# Side-chain changes in a minibinder against a bacterial YaeQ family protein

Target sequence: MGTGATLYRFEIELSDSDRHVYETLELRVARHPSESTAFLIVRVLAYCLEFAPGLEFSKGGISDTDEPALSLRDLTGQRLAWIEIGAPSADRLHRASKSTPRVALYTDRRLELLRTPLEGERIHRASSIQVLCFPQAFLKALEPTLDRNPRWQVSISDAHLYVTAADQSFDMPLERSPLLEE

Starting binder sequence: MEEELRERGRRFTRSLIKKAPRAYIFLAKGLHEISDLGPEELEKELKKLQKKLEDKYGVKLSMFEIAVIAYFNFSSLPGSKPQRNIRKVIRRYQ

A model of the two together, with the target as the first chain:
């Protein structure tokens, strides 16, 4: 039972030709009342872009500051990847990077706006943290198609993302950058 | 020439994804499964994929179009062998 969360049931046909991942995903995703539609879309697309067996959405609520948005664990329970959504603090990124060999960030913020508060802060291996920024135009175009039971086709080819939702097509480049330059 | 084939493959791929995303997903998975084949076997499997695209999804692609999409798809694989083999197939249908 969520804390007032709304349940979304995604059916996603995923074809990632850059990683050779081909899956039909049936996802039950709880949307927190404070979570924007854009943030939800970023979370789900990050799941697609990071998919591997053992990848899970956070089970903790809004009060669990130690839980990643997405976590990849091996069969022994060791966390292999820590996936952040949004604009996490420098302290949070530092702790994530100290505890987990791979940290990635998916955000609806422009890269420069994300970086400004982080400059000069201590973040363990900041240049190894990869960031993908979703253009606001892409998110705003996709948002109106979202209902409670979305059926998407998600294709990745040549560092480009294609989403088909409600018989409409949306696409964006996948341009990843280090969180901070060295 | 390789730049031209890659660009044509990109355009064909993007068009197919937008027009028939489920057909593209079927094709991309199939291409991955056959990428290690030599040119003769590769051609035979591409013909099977061509027929299945039409039968299951109503998508008609020429052997040239499918082979050029494969060339583009194989560019993400390590090594040069898949691209060399698919180029031999492309030449048969140019």
């Amino acid at each position: 039972m969520g804390t007032g969360a709304t349940l979304y049931r995604f059916e996603i046909e995923l074809s990632d030709s850059d990683r050779h991942v081909y899956e039909t995903l049936e996802l039950r995703v709880a949307r927190h009342p404070s979570e924007s539609t854009a943030f939800l879309i970023v979370r789900v697309l990050a799941y697609c872009l990071e998919f591997a067996p053992g990848l899970e959405f956070s089970k903790g609520g809004i009060s669990d500051t130690d839980e990643p948005a997405l976590s990849l664990r091996d069969l022994t329970g060791q966390r292999l990847a820590w996936i952040e959504i949004g604009a996490p603090s420098a302290d949070r990124l530092h702790r994530a990077s100290k505890s987990t060999p791979r940290v990635a960030l998916y955000t609806d913020r422009r890269l420069e706006l994300l970086r400004t508060p982080l400059e000069g802060e201590r973040i363990h291996r900041a240049s190894s943290i990869q960031v993908l920024c979703f253009p606001q135009a892409f998110l705003k175009a996709l948002e109106p198609t979202l209902d409670r039971n979305p059926r998407w086709q998600v294709s990745i080819s040549d560092a480009h993302l294609y989403v088909t939702a409600a018989d409409q097509s949306f696409d964006m480049p996948l341009e990843r950058s280090p969180l901070l330059e060295e | 020439m390789e730049e031209e084939l890659r660009e044509r493959g990109r355009r064909f791929t993007r068009s197919l994804i937008k027009k028939a995303p489920r057909a593209y997903i079927f094709l991309a998975k199939g291409l991955h499964e056959i990428s290690d084949l030599g040119p003769e076997e590769l051609e035979k499997e591409l013909k099977k994929l061509q027929k299945k695209l039409e039968d299951k999804y109503g998508v008609k692609l020429s052997m040239f179009e499918i082979a050029v999409i494969a060339y583009f798809n194989f560019s993400s694989l390590p090594g040069s062998k898949p691209q060399r083999n698919i180029r031999k197939v492309i030449r048969r249908y140019q």

All structures and binding outcomes here were computed rather than measured.

## 1. R22→L + A28→E

Introduced into the starting binder, R22→L + A28→E produced a large loss in predicted binding. Binder R22 had rested against target Q153, while A28, also in helix 2, grazed target S15, S17 and Y22. No reliable pose emerged. A charged glutamate may have fitted poorly in the alanine's space. The start remained the template, the best design so far and the basis for the next.

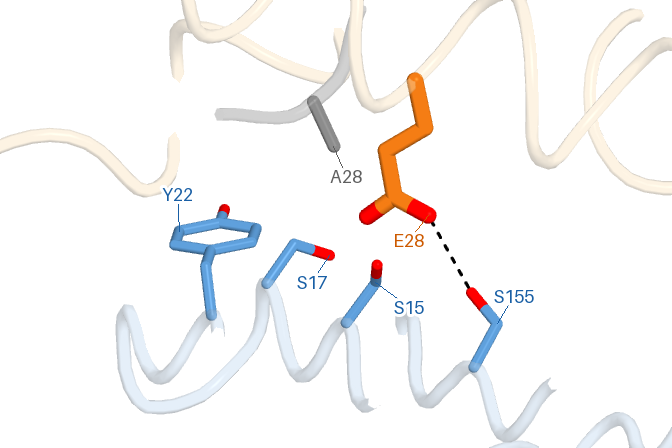
A28→E near target S15, S17 and Y22, with the old side chain gray, the new one orange and target residues blue. Throughout, dashed lines are the polar contacts of just the one model drawn; a bond that most other predictions lack is treated as absent in the text.

## 2. R22→L + H32→S

With R22→L + H32→S in place, the binder was predicted to bind worse. L22 touched target Q153 and E13. In helix 2, the small serine kept target Y22 but lost histidine's packing and hydrogen bond with target H20. Binder S76 also lost its hydrogen bond to the target S17 backbone, suggesting that this whole corner had loosened.

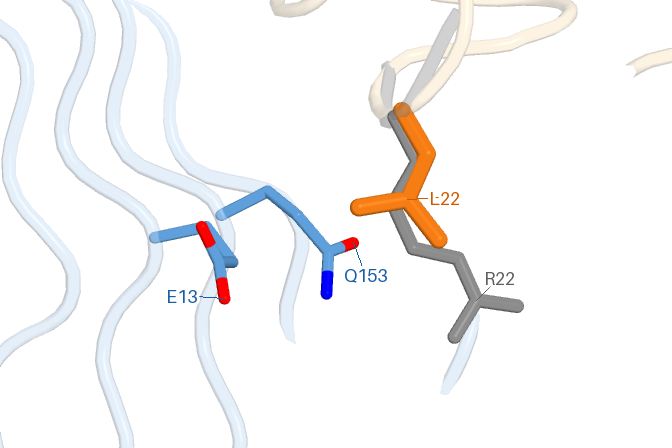
R22→L beside target E13 and Q153.

## 3. T13→H + R14→W + I17→F

Within helix 1, T13→H + R14→W + I17→F sharply decreased predicted affinity. All three rings met target Y162, with W14 also reaching target S169 and D171, and F17 adding target Q153, V163 and T164. However, the binder lost K18's salt bridge to target D171, Y24's hydrogen bond to target S17 and R22's contact with target Q153. The added bulk may have displaced these polar interactions.

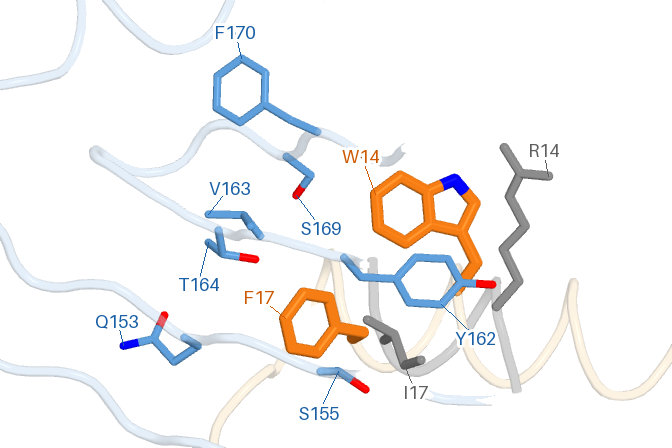
I17→F and R14→W among target Q153, S155, Y162, T164 and S169.

## 4. I17→V + P21→I

In the template, I17→V + P21→I produced a large loss in modelled binding. Binder I17 had lain against target S155 and Y162, and P21, in helix 2, against target Q153 and T164. Shortening one side chain while enlarging the other perhaps spoiled the fit to these strands, but there was no dependable pose to check.

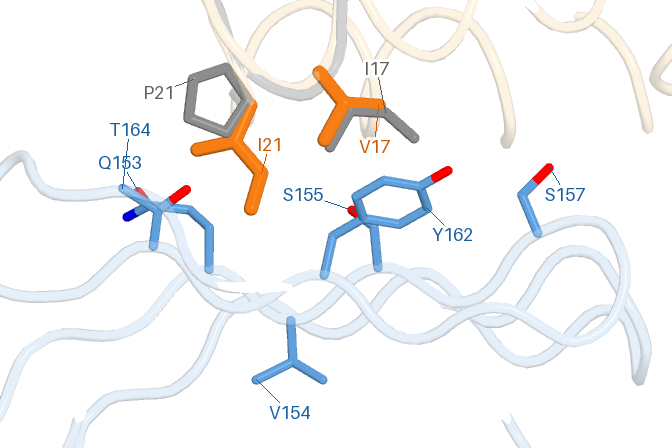
I17→V and P21→I laid onto the template's pose, near target Q153, S155, Y162 and T164.

## 5. R10→E + R14→Y + R22→L

With R10→E + R14→Y + R22→L, the binder was expected to bind far worse. Binder R10, in helix 1, had formed a salt bridge with target D158, while R14 and R22 touched target Y162 and Q153, respectively. This design could not be placed with confidence. Repulsion between the new glutamate and the target aspartate was one possible cause.

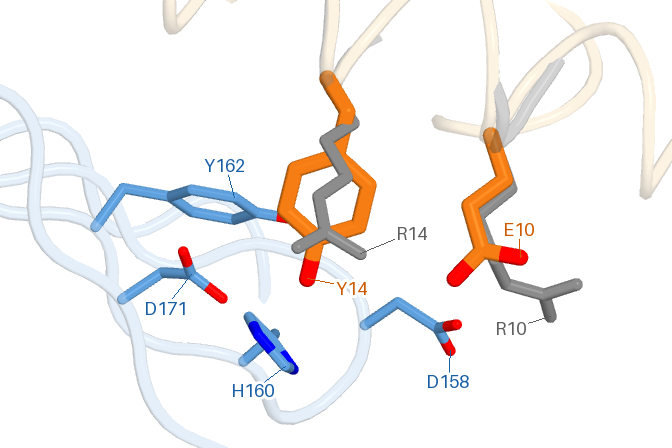
R14→Y and R10→E laid onto the template's pose, near target D158, Y162 and D171.

## 6. I17→L + I25→F + F72→Y

Within the binder, I17→L + I25→F + F72→Y greatly decreased computed affinity. L17 kept isoleucine's partners, while F25 in helix 2 held target E13 and S15 but lost Q153. In helix 4, Y72 gained hydrogen bonds to target Y162 and the S157 backbone, and binder N73 gained one to target S17. These apparently did not offset the losses, which included binder K18's salt bridge and the packing of binder R22 and K29.

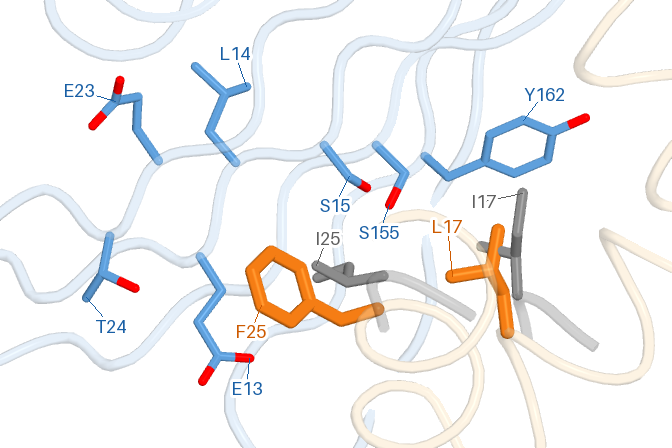
I25→F and I17→L with target E13, S15, S155 and Y162.

## 7. R22→N + K29→V + L77→H

Introduced into the template, R22→N + K29→V + L77→H produced a loss in predicted binding. The original residues had contacted target Q153, Y22 and H20, respectively. The binder now sat differently: V29 met target A52 and P53, N22 only brushed target R102, and H77 had no lasting partner. Altering three contacts together may have undermined the original pose.

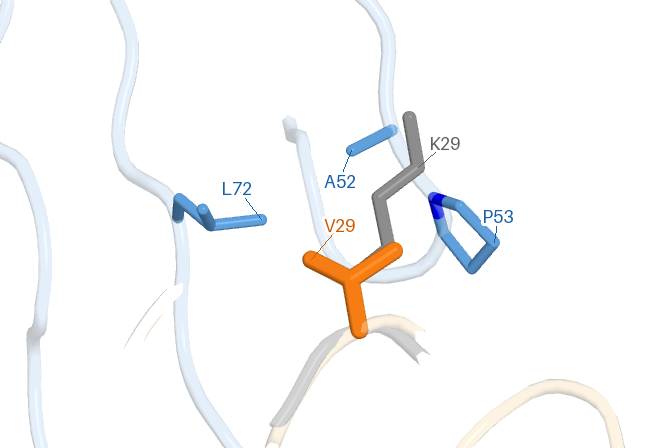
K29→V near target A52, P53 and L72, with the old binder laid onto the new pose.

## 8. R10→K + N73→Q

With R10→K + N73→Q in place, the binder was predicted to bind better. Lysine preserved the salt bridge to target D158. In helix 4, N73 had scarcely reached target S17, whereas glutamine, one methylene longer, settled against it and hydrogen-bonded to target Y22. That reach plausibly outweighed the loss of binder Y24's hydrogen bond to target S17, although neither change was tested alone. This design became the template.

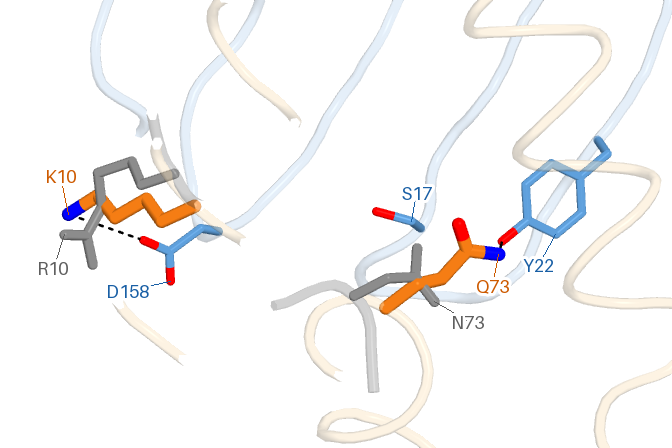
N73→Q and R10→K with target S17, Y22 and D158.

## 9. A28→G + K29→E + F72→A

Within the new template, A28→G + K29→E + F72→A strongly decreased predicted affinity. E29 still lay against target Y22, but G28 nearly lost that ring, and A72 gave up phenylalanine's contact with target D158. Reduced packing probably contributed, and glycine's flexibility may also have weakened helix 2.

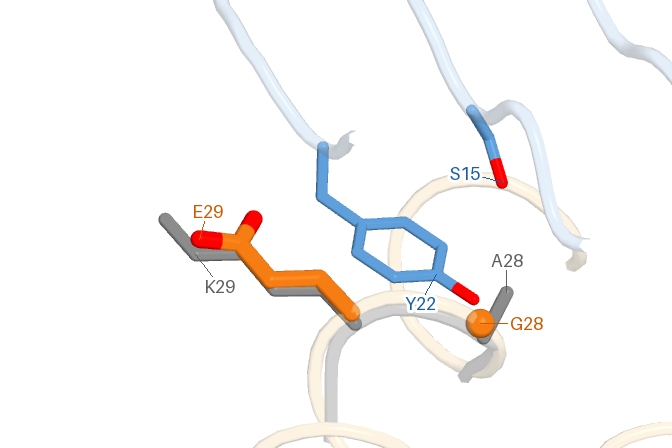
A28→G and K29→E beside target S15 and Y22.

## 10. R14→N + L77→N

Adding R14→N + L77→N to the template produced a loss in computed binding. N14 kept arginine's hydrogen bond to target Y162, but loop residue N77 lost leucine's contact with target H20. Binder Y24 regained its bond to target S17, while binder S76 lost its own and A28 left target Y22. A short polar side chain probably covered the target histidine less well than leucine did.

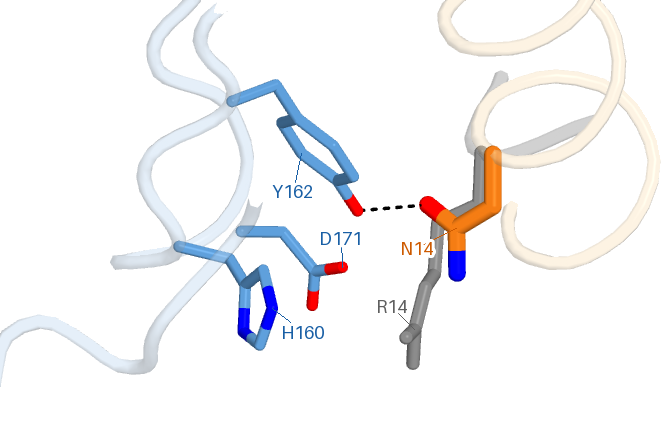
R14→N near target H160, Y162 and D171.

## 11. I17→V + K29→R + Q73→E

Carrying I17→V + K29→R + Q73→E, the binder was expected to bind far worse. In the template, I17 covered target S155 and Y162, and both K29 and Q73 engaged target Y22. Valine offered less surface, and glutamate replaced a neutral amide with a charge, but without a trustworthy pose the cause stayed unresolved.

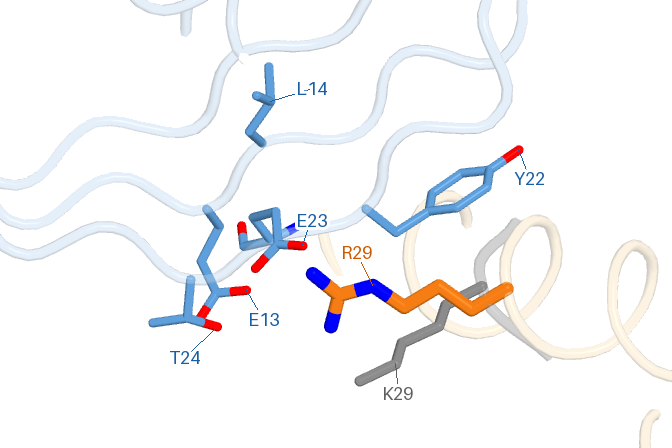
K29→R near target E13, Y22 and T24.

## 12. K18→R + Y24→T + I25→Q

Within the binder, K18→R + Y24→T + I25→Q greatly decreased modelled affinity. R18 kept the salt bridge to target D171 but left target Y162, and the shorter T24 no longer reached target S155. Q25 retained isoleucine's partners and added hydrogen bonds to target S155 and the backbone of target E13 and V154. Polar groups must shed water to form such bonds, so these may not have repaid the lost packing.

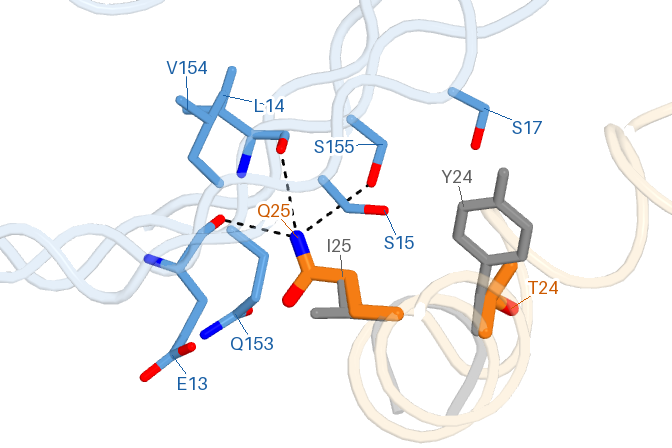
I25→Q and Y24→T with target E13, S15, Q153, V154 and S155.

## 13. T13→S + H32→R

Introduced into the template, T13→S + H32→R produced a loss in predicted binding. S13 in helix 1, like threonine, only skimmed target S157, and R32 still contacted target H20 and Y22. Binder Q73 lost its packing against target S17, while binder Y24 regained a hydrogen bond there. These mixed shifts did not clearly explain the result.

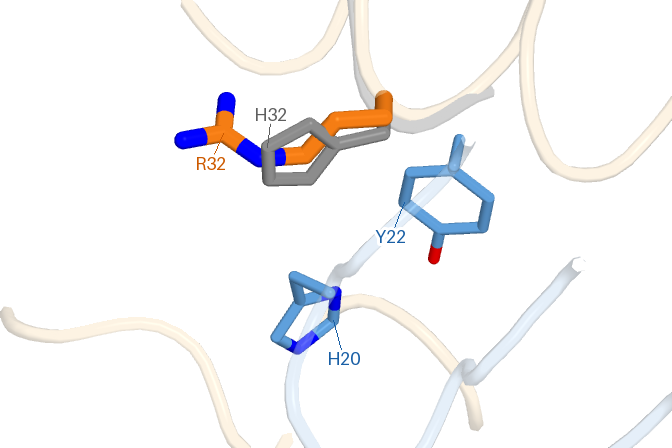
H32→R beside target H20 and Y22.

## 14. I17→L + I25→L + K29→I

With I17→L + I25→L + K29→I in place, the binder was predicted to bind far worse. The two isoleucines had covered target E13, S15, Q153, S155 and Y162, and binder K29 had leaned on target Y22. No convincing pose was found. Leucine matches isoleucine in size but branches differently, so shape may have mattered, as may the loss of lysine.

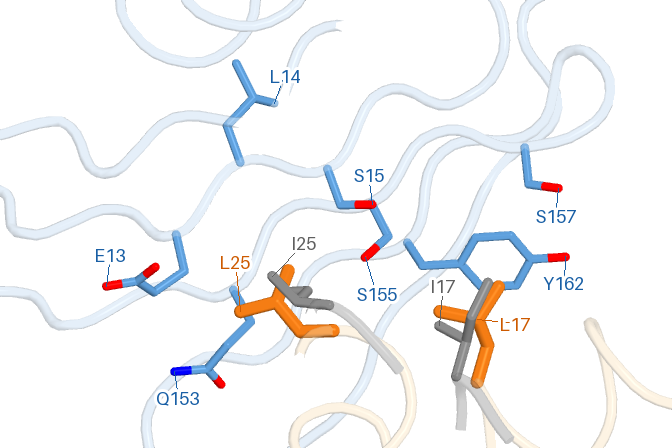
I25→L and I17→L among target E13, S15, Q153, S155 and Y162.

## 15. K18→A + R22→Y

Within the binder, K18→A + R22→Y sharply decreased computed affinity. Y22 of the binder kept arginine's contact with target Q153, but A18 in helix 1 lost both target Y162 and the salt bridge to target D171. Binder I17 and P21 also slipped off target S155 and Q153, respectively, suggesting that this stretch had become less firmly seated.

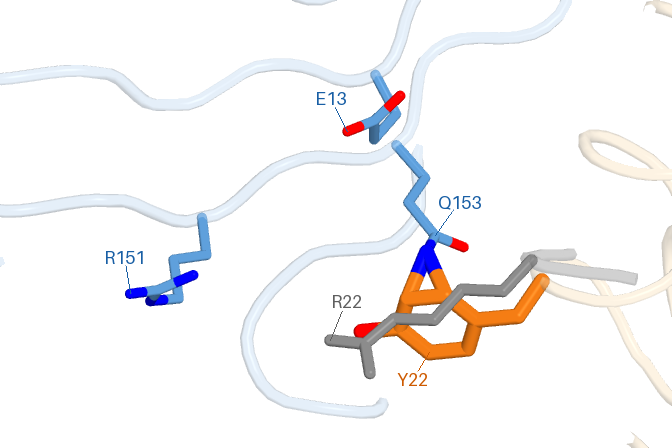
R22→Y near target E13, R151 and Q153.

## 16. F26→W + H32→Y + S76→T

In the template, F26→W + H32→Y + S76→T produced a gain in predicted binding. Position 26 in helix 2 made no consistent target contact before or after. Y32 kept target H20 and Y22, and T76 in helix 4 kept serine's hydrogen bonds to target H20 and the S17 backbone. The unchanged partners left the gain unexplained, though a broader ring at 32 or a more constrained hydroxyl at 76 might have helped. This design became the template.

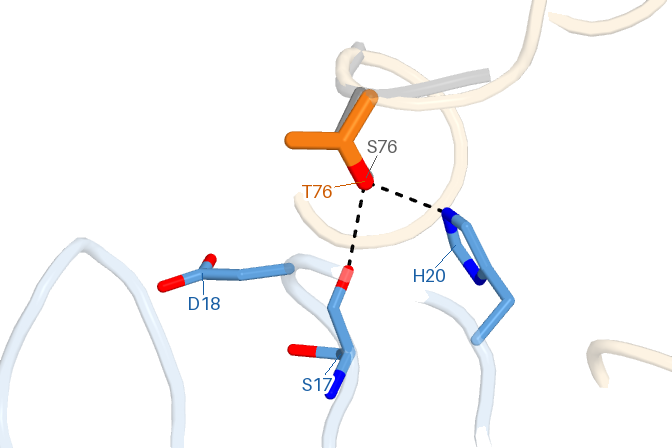
S76→T with target S17, D18 and H20.

## 17. I25→V + Y32→R + F72→H

With I25→V + Y32→R + F72→H, the binder was expected to bind far worse. V25 lost target E13, and R32 lost target H20. H72 gained a hydrogen bond to target D158, but binder K10's salt bridge to that aspartate disappeared, as did binder Q73's packing against target S17. New polar links from binder K29 to target E13 and T24 apparently could not compensate.

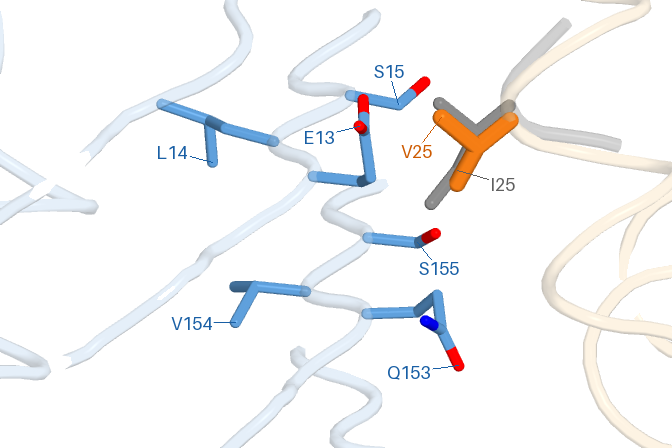
I25→V near target E13, S15 and Q153.

## What the predictions favored

Design 16 was best overall and was predicted to bind far better than the start, with a confidently modelled interface. It carried R10→K + F26→W + H32→Y + N73→Q + S76→T.

Final binder sequence: MEEELRERGKRFTRSLIKKAPRAYIWLAKGLYEISDLGPEELEKELKKLQKKLEDKYGVKLSMFEIAVIAYFQFSTLPGSKPQRNIRKVIRRYQ

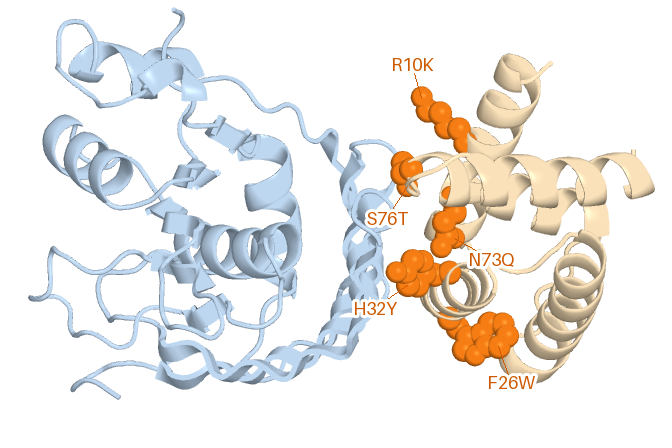
The final complex, with the target pale blue, the binder pale orange and side chains that differ from the start as orange spheres.

Because changes always came in groups, preferences at single positions remained inferences. Over the target's strands, the predictions favored isoleucine at binder positions 17 (against target S155 and Y162) and 25 (against target E13, S15 and Q153), flanked by binder K18, P21 and Y24. They favored positive side chains at binder 10 and 22, opposite target D158 and E13, and phenylalanine at 72 beside target D158.

Around target S17, H20 and Y22, the preferred binder offered a small alanine at 28, lysine at 29, an aromatic ring at 32, a long neutral amide at 73, a hydroxyl at 76 and a nonpolar leucine at 77.

The predictions disfavored designs that replaced binder I17, I25 or F72, trimmed K18 or Y24, or put glutamate at 10, 28, 29 or 73. Extra hydrogen bonds did not rescue designs that gave up existing packing or salt bridges.